Mutating a minibinder against a RanBP2-type domain-containing protein

The target, a RanBP2-type domain-containing protein from Gammaproteobacteria: MSAREVYLAADPVNAEIAKDVLVNHGIAAHVRSQHLWGGMGELPANVYPSVWVDEADDYDAARALIVDFERGALNDGRPWQCPACGEYLDAQFEQCWNCETLKPAD

The starting binder, 90 residues long: GVDVEEFVNLVEDVLSPEQLRKVRRNVERALRSRRHRRLLEEAYREIMRNRELFVRMVREDPIYRAALANPQSFKTFLRMLVKYFKALRQ

This is the structural model for those sequences.
């Protein structure tokens, strides 16, 4: 099983957002980056963080999620409120990002 | 505190009307939570210190526009912006 790059990010903030979208939809993913946080004066043109899925088989699903997120299409369905902490979550999320409580069954 | 109208006005030329409604909703919701209000206030200060860069980031990157409009990603974006903008000063 090998990891595969699914998104080349403009900066660490972009990368973290894209990674969180994948993880919150059940796709194991991680950011590969240099220490951009510590060296931020001027970025070399070829040193950009990237988002990788842990399993290459998730590539197509991950690409589709990122594209749908960029279009604002991931908000389909009924939102839910986390019963433990009160966070408001879109329908596509199965777990609260704030306290990790799983989405209640219907 | 946070001037909701000033924040919304900052991005009104780079977001769609739908996205603007969602951003306003996300800001207002964050203001009702003590934990998220503190994050929003900190992010607001950093954004206003870096307004030109912030607006350029949002204009040029659909991920940032989507993140502002999405309740979960909005908080991640704010948290990471604070970290990023503070790092730029060092």
């Amino acid at each position: 099983m090998s990891a595969r790059e699914v998104y080349l990010a403009a900066d660490p903030v972009n990368a973290e957002i894209a990674k969180d979208v994948l993880v919150n939809h059940g796709i194991a993913a991680h950011v590969r980056s240099q220490h951009l946080w510590g060296g931020m004066g001027e970025l070399p043109a070829n040193v950009y963080p990237s988002v990788w899925v842990d399993e290459a088989d998730d590539y197509d699903a991950a690409r589709a999620l990122i594209v749908d997120f960029e279009r604002g299409a991931l908000n389909d369905g009924r939102p839910w409120q986390c019963p433990a902490c009160g966070e408001y979550l879109d329908a596509q999320f199965e777990q609260c990002w704030n306290c990790e409580t799983l989405k209640p069954a219907d | 505190g946070v001037d909701v109208e000033e924040f919304v006005n900052l991005v009104e030329d780079v977001l769609s009307p739908e996205q603007l409604r969602k951003v306003r909703r996300n800001v207002e919701r964050a203001l009702r939570s003590r934990r998220h209000r503190r994050l929003l206030e900190e992010a607001y200060r950093e954004i206003m210190r870096n307004r030109e860069l912030f607006v350029r980031m949002v204009r040029e990157d659909p991920i940032y526009r989507a993140a502002l409009a999405n309740p979960q990603s909005f908080k991640t974006f704010l948290r990471m912006l604070v970290k990023y903008f503070k790092a730029l000063r060092q």

The site centred on a hydrophobic patch formed by the target's helical residues Val13, Ile17 and Phe69. It was bordered by polar Asp11, Asn14, Glu16, Asp20 and Glu70, and extended to Leu89 and Phe93. The binder met it mainly with helices 5 and 6. All structures and outcomes here were model predictions, and none was tested experimentally. Each variant was made from the best design so far, called the parent sequence.

Variant 1. With R29I+R35V+N70D+P71S present, the binder's predicted hold on the target stayed about the same. In a binder loop, Asp70 still lay against target Phe69 but lost the hydrogen bond to target Asp90, as expected when an amide becomes a carboxylate. The other mutations removed only glancing contacts. The pose shifted, binder Tyr84 left target Trp37, and the parent sequence was kept.

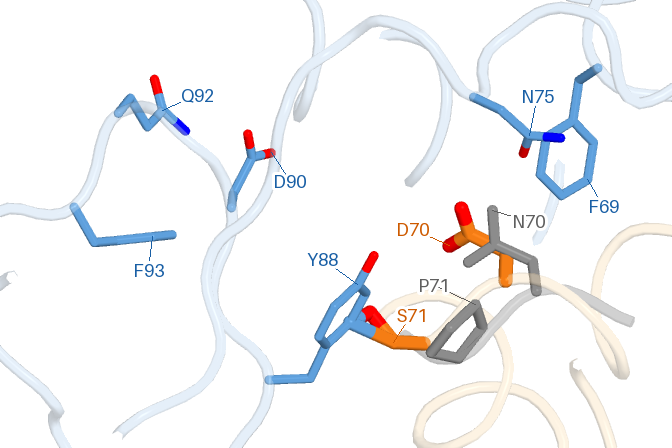
N70D and P71S, with old side chains in gray, new ones in orange, and target residues including Phe69 and Asp90 in blue. Here and below, any dashes link polar atoms that lie close in one sampled model; the text counts only contacts that most of the models share.

Variant 2. Carrying A66G+A67R+A69V+K83E, the binder was predicted to bind less well than the parent sequence, which stayed. In helix 5, Ala66 had rested against target Phe69 and Glu70, and Ala67 against target Ile17. The variant could not be placed reliably. Glycine may have weakened the helix, or arginine crowded the hydrophobic patch, but neither was isolated.

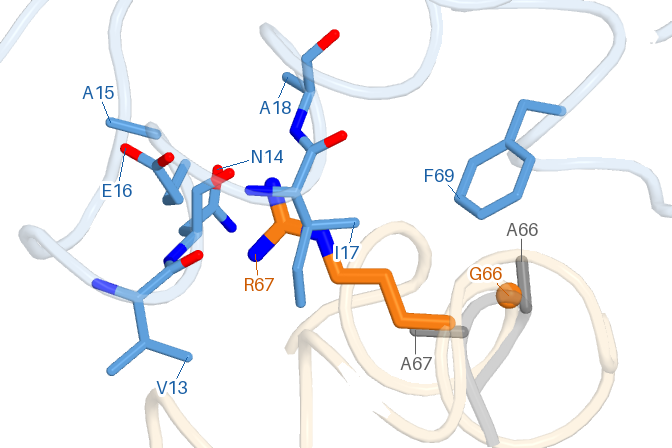
A67R and A66G laid onto the earlier design's pose, near target Asn14, Ile17 and Phe69.

Variant 3. What Q72H+T76N did to predicted binding was reduce it, and the pair was dropped. In helix 6, Gln72 had touched target Leu89 and Phe93, while Thr76 met target Ile17 and hydrogen-bonded to Asp20. No dependable pose emerged. Asparagine lacks threonine's methyl group and may have suited Ile17 poorly, though the histidine could also have been responsible.

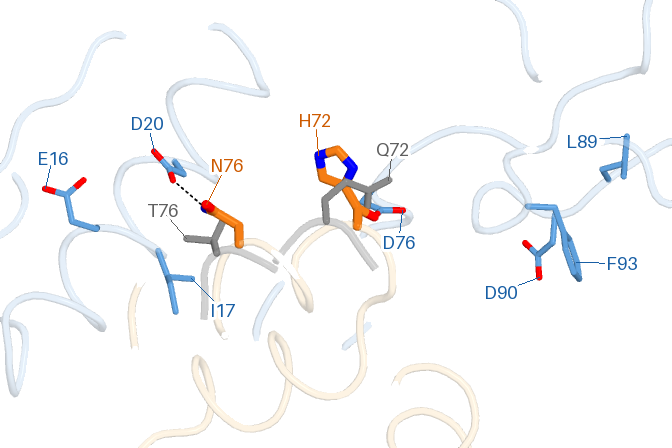
Q72H and T76N with target Ile17, Asp20, Leu89 and Phe93.

Variant 4. R29I+P62D+S73Y+K83R came out as a predicted regression from the parent sequence and was discarded. Binder Pro62 had contacted target Glu70, Ser73 target Phe69, and Lys83 target Trp37. The new pose was uncertain, so crowding by the much larger Tyr73 in helix 6 was only one possible cause.

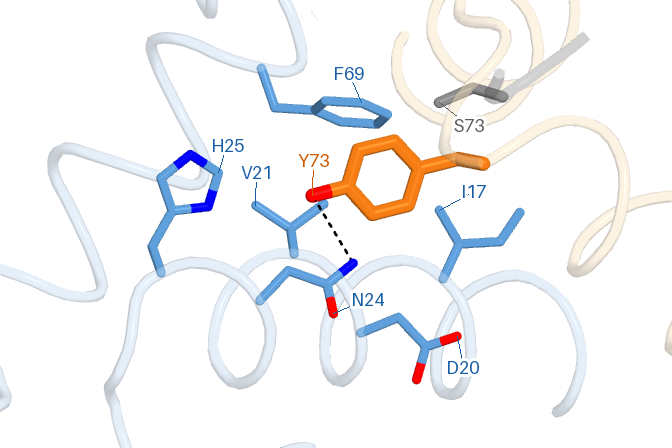
S73Y with target Ile17, Asp20, Val21 and Phe69.

Variant 5. In modelled binding, the H36F+A87E variant was essentially unchanged, so the parent sequence stood. Position 36, in helix 3, traded faint contacts with target Trp97 and Asn98 for one with target Glu87. Binder positions 80, 83 and 87 all lost touch with target Trp37, suggesting that this edge contributed little.

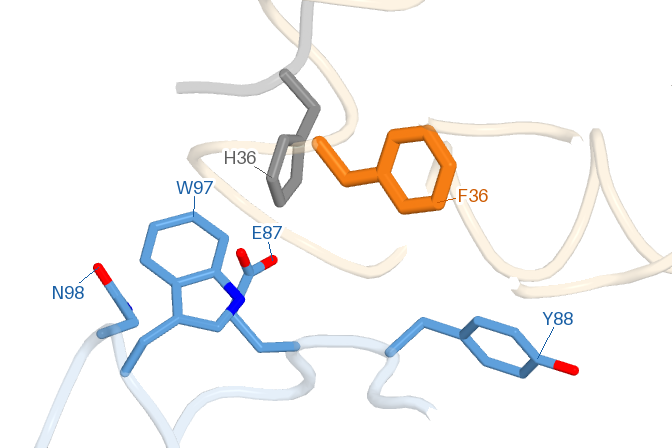
H36F with target Glu87, Tyr88, Trp97 and Asn98.

Variant 6. When Y64W+A66Y was applied, predicted binding went up, and the variant became the parent sequence. In helix 5, Trp64 kept tyrosine's hydrogen bond to target Asp11 and its contact with Val13. Its broader ring also lay against Asp11, though it no longer touched Asn14 or Ile17. Binder Tyr66 reached target Ile17, Phe69 and Leu74 and hydrogen-bonded to Gln92. As the pose shifted, binder Arg29 gained a salt bridge to target Glu87, while binder Asn70 and Ser73 left Phe69. This comparison alone could not divide the credit.

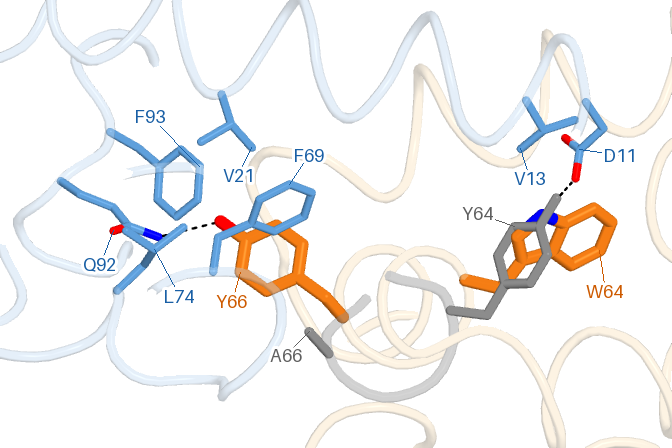
Y64W and A66Y with target Asp11, Val13, Phe69, Leu74 and Gln92.

Variant 7. With M80Q present, the binder's computed grip held about level, and the mutation was not adopted. Gln80, in helix 6, kept methionine's contacts with target Val13 and Glu16 and lost the one with Pro12. A polar side chain of similar length apparently served as well at this partly polar rim.

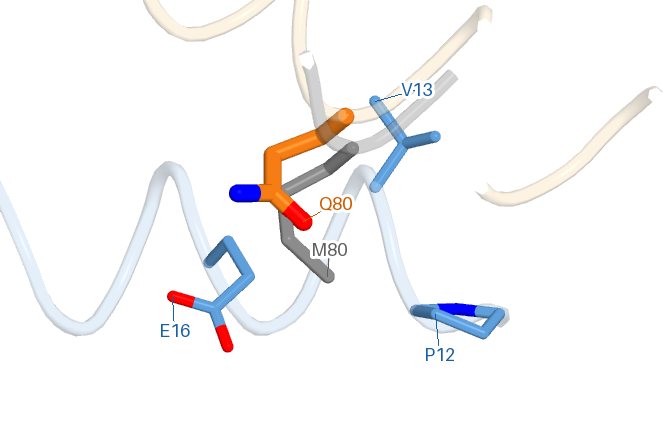
M80Q with target Pro12, Val13 and Glu16.

Variant 8. Carrying A30F+W64Y, the binder was greatly impaired in predicted binding, and the parent sequence remained. No trustworthy pose was found. Restoring tyrosine removed the indole that had covered target Asp11 and Val13, while Phe30 added bulk in helix 2, where alanine had only grazed target Trp97. Either could have caused the loss.

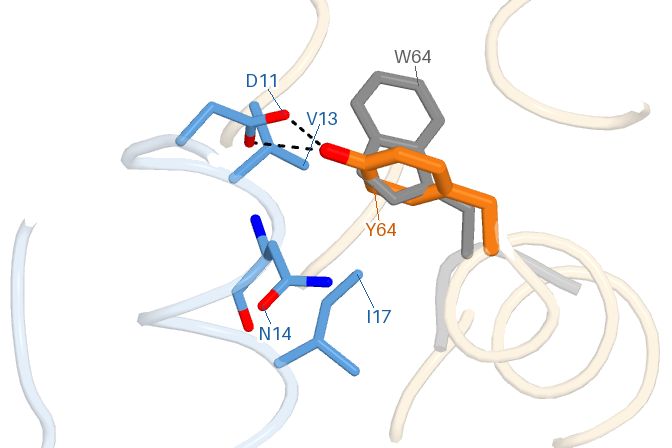
W64Y with target Asp11, Val13, Asn14 and Ile17.

Variant 9. The effect of R29K+Y66F+A67F+K75Y on predicted binding was to reduce it sharply, and none was kept. Binder Phe66 lacked the hydroxyl for bonding to target Gln92, and Lys29 altered the salt-bridge partner of target Glu87. Binder Phe67 put a ring where alanine had fitted against target Ile17. Crowding there was plausible, but without a reliable pose it remained a guess.

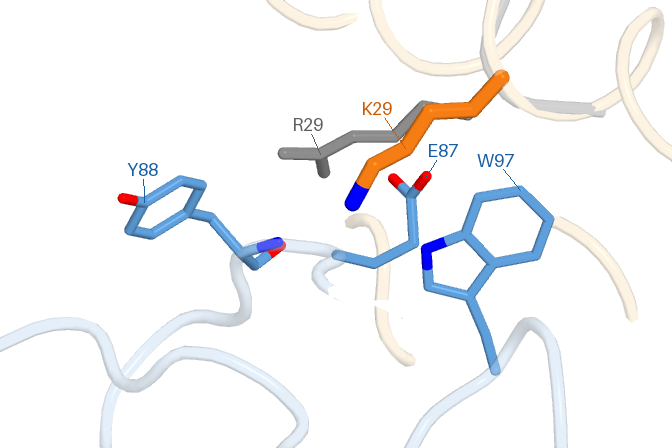
R29K laid onto the earlier design's pose, near target Glu87, Tyr88 and Trp97.

Variant 10. D61N registered as a predicted step back from the parent sequence and was set aside. In the loop before helix 5, Asp61 had hydrogen-bonded to target Asn14 while sitting near the like charge of target Asp11. Asparagine kept the bond and removed the repulsion, so the contacts did not explain the result.

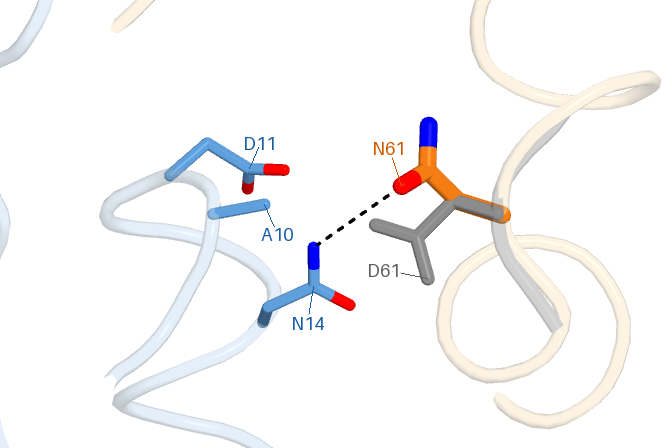
D61N with target Ala10, Asp11 and Asn14.

Variant 11. In computed binding, the I63W variant was severely impaired and was rejected. Ile63, in helix 5, had nestled among target Tyr7, Asn14, Ile17 and Phe69. With tryptophan, the binder had no well-defined placement. Since this was a single mutation, the likely reading was that the hollow fitted a branched aliphatic side chain but not a large indole.

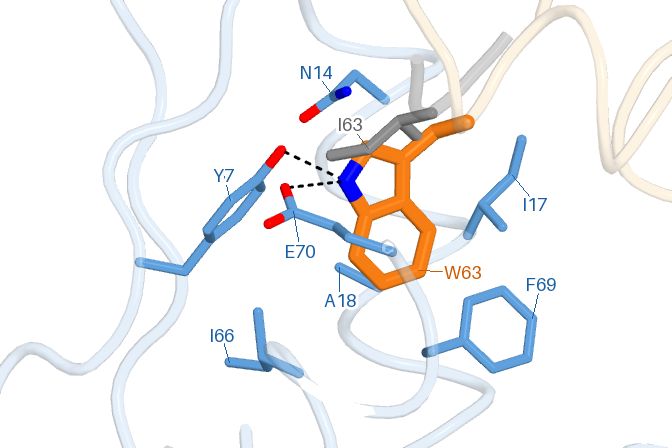
I63W with target Tyr7, Asn14, Ile17 and Phe69.

Variant 12. When R35H+L88N was applied, predicted binding went down, leaving the parent sequence in place. In helix 3, His35 lost arginine's salt bridge to target Glu100. Near the end of helix 6, Asn88 touched target Pro44, whereas leucine had had no steady partner. Losing the charge pair or leucine's helix-forming tendency might have mattered, but the two were not separated.

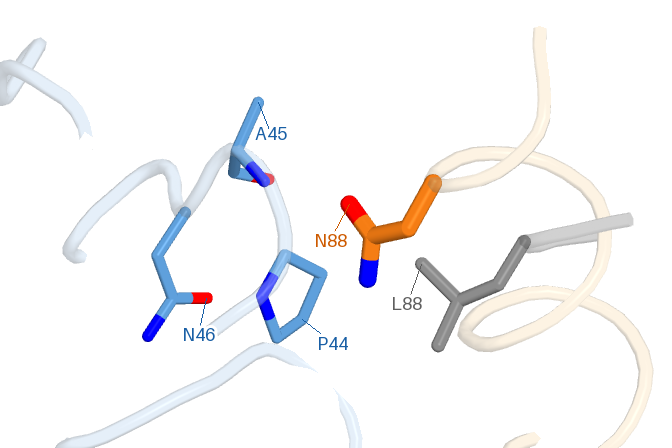
L88N with target Pro44, Ala45 and Asn46.

Variant 13. With T76Y+Y84N present, the binder's modelled hold loosened greatly, and the pair was dropped. Along helix 6, Thr76 had touched target Ile17, and Tyr84 had covered target Asp11, Pro12 and Val13. The complex could no longer be modelled with confidence. A ring at 76 may have been too bulky, or asparagine at 84 too small to replace that cover.

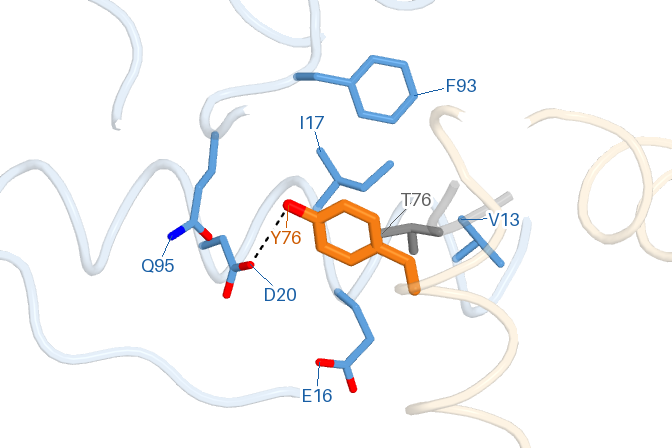
T76Y with target Glu16, Ile17, Asp20 and Phe93.

Variant 14. Carrying Y66A, the binder was improved in predicted binding and became the parent sequence. Ala66 kept only target Phe69, giving up Ile17, Leu74 and the bond to Gln92, while binder Asn70 returned to Phe69. The smaller residue perhaps let helix 5 seat more comfortably. This design differed from the start only by Y64W, which identified tryptophan as the useful half of variant 6.

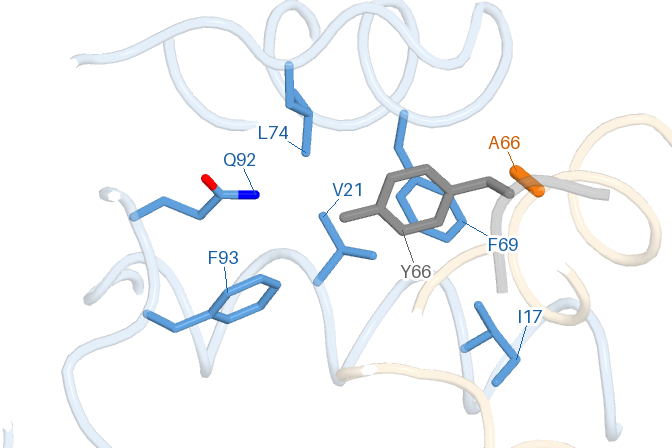
Y66A with target Ile17, Phe69, Leu74 and Gln92.

Variant 15. What Q72Y+L88V did to computed binding was lower it, so neither mutation was retained. Binder Tyr72 added target Leu89 to the existing Phe93 contact, and binder Val88 lost faint contacts with target Gly41 and Glu42. These changes did not readily explain the decline, although valine is generally less suited to a helix than leucine.

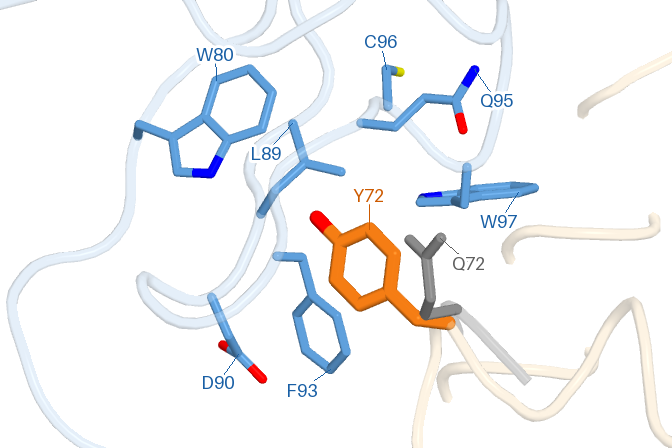
Q72Y with target Leu89, Phe93 and Trp97.

Variant 16. P71Q+T76L came out as a predicted improvement on the parent sequence and was carried forward. At the start of helix 6, Pro71 had only brushed target Trp97. Glutamine hydrogen-bonded to the backbone of target Tyr88 and Asp90 and lay against Leu89, Asp90 and Phe93. Binder Leu76 gave up threonine's hydrogen bond to target Asp20 but still touched Asp20 and Ile17, plausibly offering Ile17 a better hydrophobic partner. Binder Met80 and Lys83 also regained target Trp37. Either mutation, or both, could have supplied the gain.

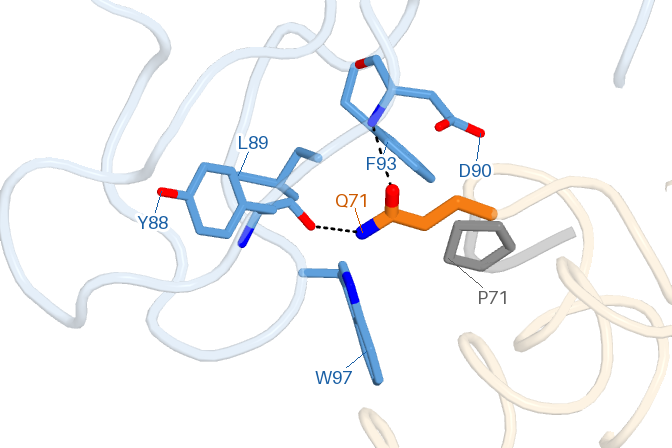
P71Q with target Tyr88, Leu89, Asp90 and Phe93.

Variant 17. In predicted binding, the S33D+R35H+D61N+M80Q variant was improved, and it became the parent sequence. Binder Asn61 escaped the repulsion from target Asp11 and now rested against Asn14 as well as bonding to it. In a binder loop, Asp33 lost serine's hydrogen bond to target Asn98. Binder His35 made no steady contact, and binder Gln80 and Lys83 left target Trp37. Charge relief may have helped, yet D61N alone had been unfavorable, M80Q neutral, and R35H part of a losing pair. The contacts could not show whether S33D, the combination or the changed background made the difference.

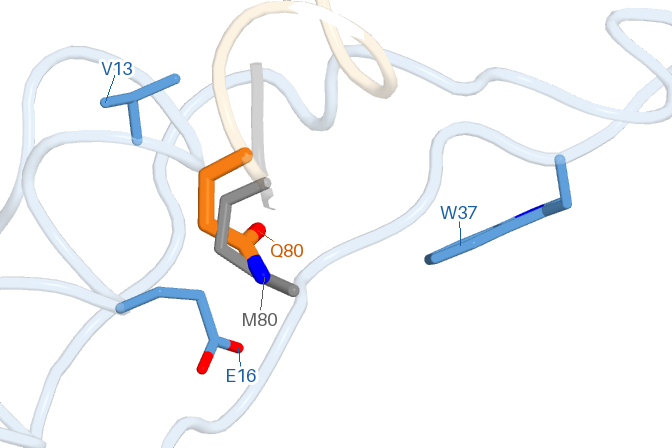
M80Q with target Val13, Glu16 and Trp37.

Variant 18. When R29Q+Q72E+S73A+L88E was applied, predicted binding fell, and the parent sequence was kept. The pose shifted, binder position 29 lost target Tyr88, and binder position 72 moved from target Phe93 to Asp76. Binder Ala73 still touched target Phe69, and binder Glu88 had no steady partner. Lost aromatic contacts and extra negative charge near an acidic target were both plausible causes.

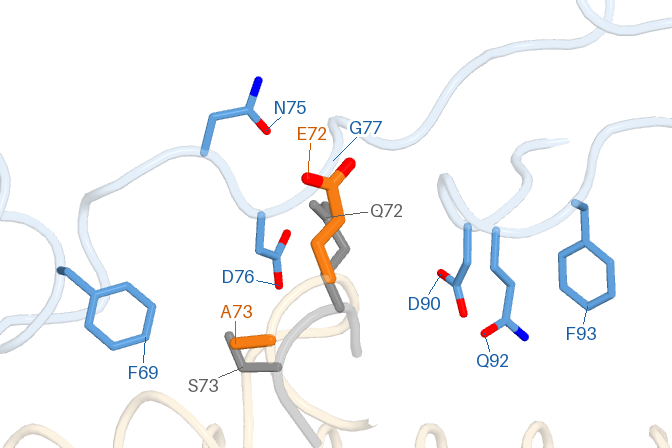
Q72E and S73A with target Phe69, Asp76 and Phe93.

The best design was variant 17, which carried S33D+R35H+D61N+Y64W+P71Q+T76L+M80Q relative to the start. It was predicted to bind far better than the starting binder, with a confidently modelled interface.

Its sequence: GVDVEEFVNLVEDVLSPEQLRKVRRNVERALRDRHHRRLLEEAYREIMRNRELFVRMVRENPIWRAALANQQSFKLFLRQLVKYFKALRQ

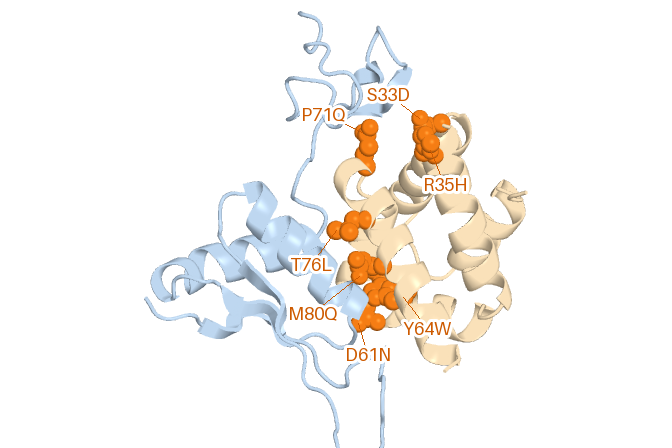
The final complex, with the target in pale blue, the binder in pale orange, and side chains that differ from the start as orange spheres.

The predictions favored close-fitting hydrophobic cover over target Val13, Ile17 and Phe69. On binder helix 5, that meant a branched aliphatic Ile63, small alanines at 66 and 67, and Trp64, which combined packing with a hydrogen bond to target Asp11. On helix 6, Leu76 met target Ile17, while aromatic Phe77 and Tyr84 covered target Val13. Leu76 was favored jointly with Gln71, whose amide bonded to the backbone of target Tyr88 in the final model.

Around that core, the best design used neutral amides: binder Asn61 at target Asn14, Gln72 at target Phe93, and Gln80 at target Val13 and Glu16. Methionine had served about as well at 80, and Asn61 was favored only in combination. Contacts with target Trp37 appeared dispensable.

The predictions argued most directly against tryptophan at binder position 63 and tyrosine at 66. Variants with rings at 67, 73 or 76, a replacement for Gln72, or asparagine at 84 also fared poorly, although each carried other mutations too. Overall, they favored side chains sized to the available space over ones that simply touched more of the target.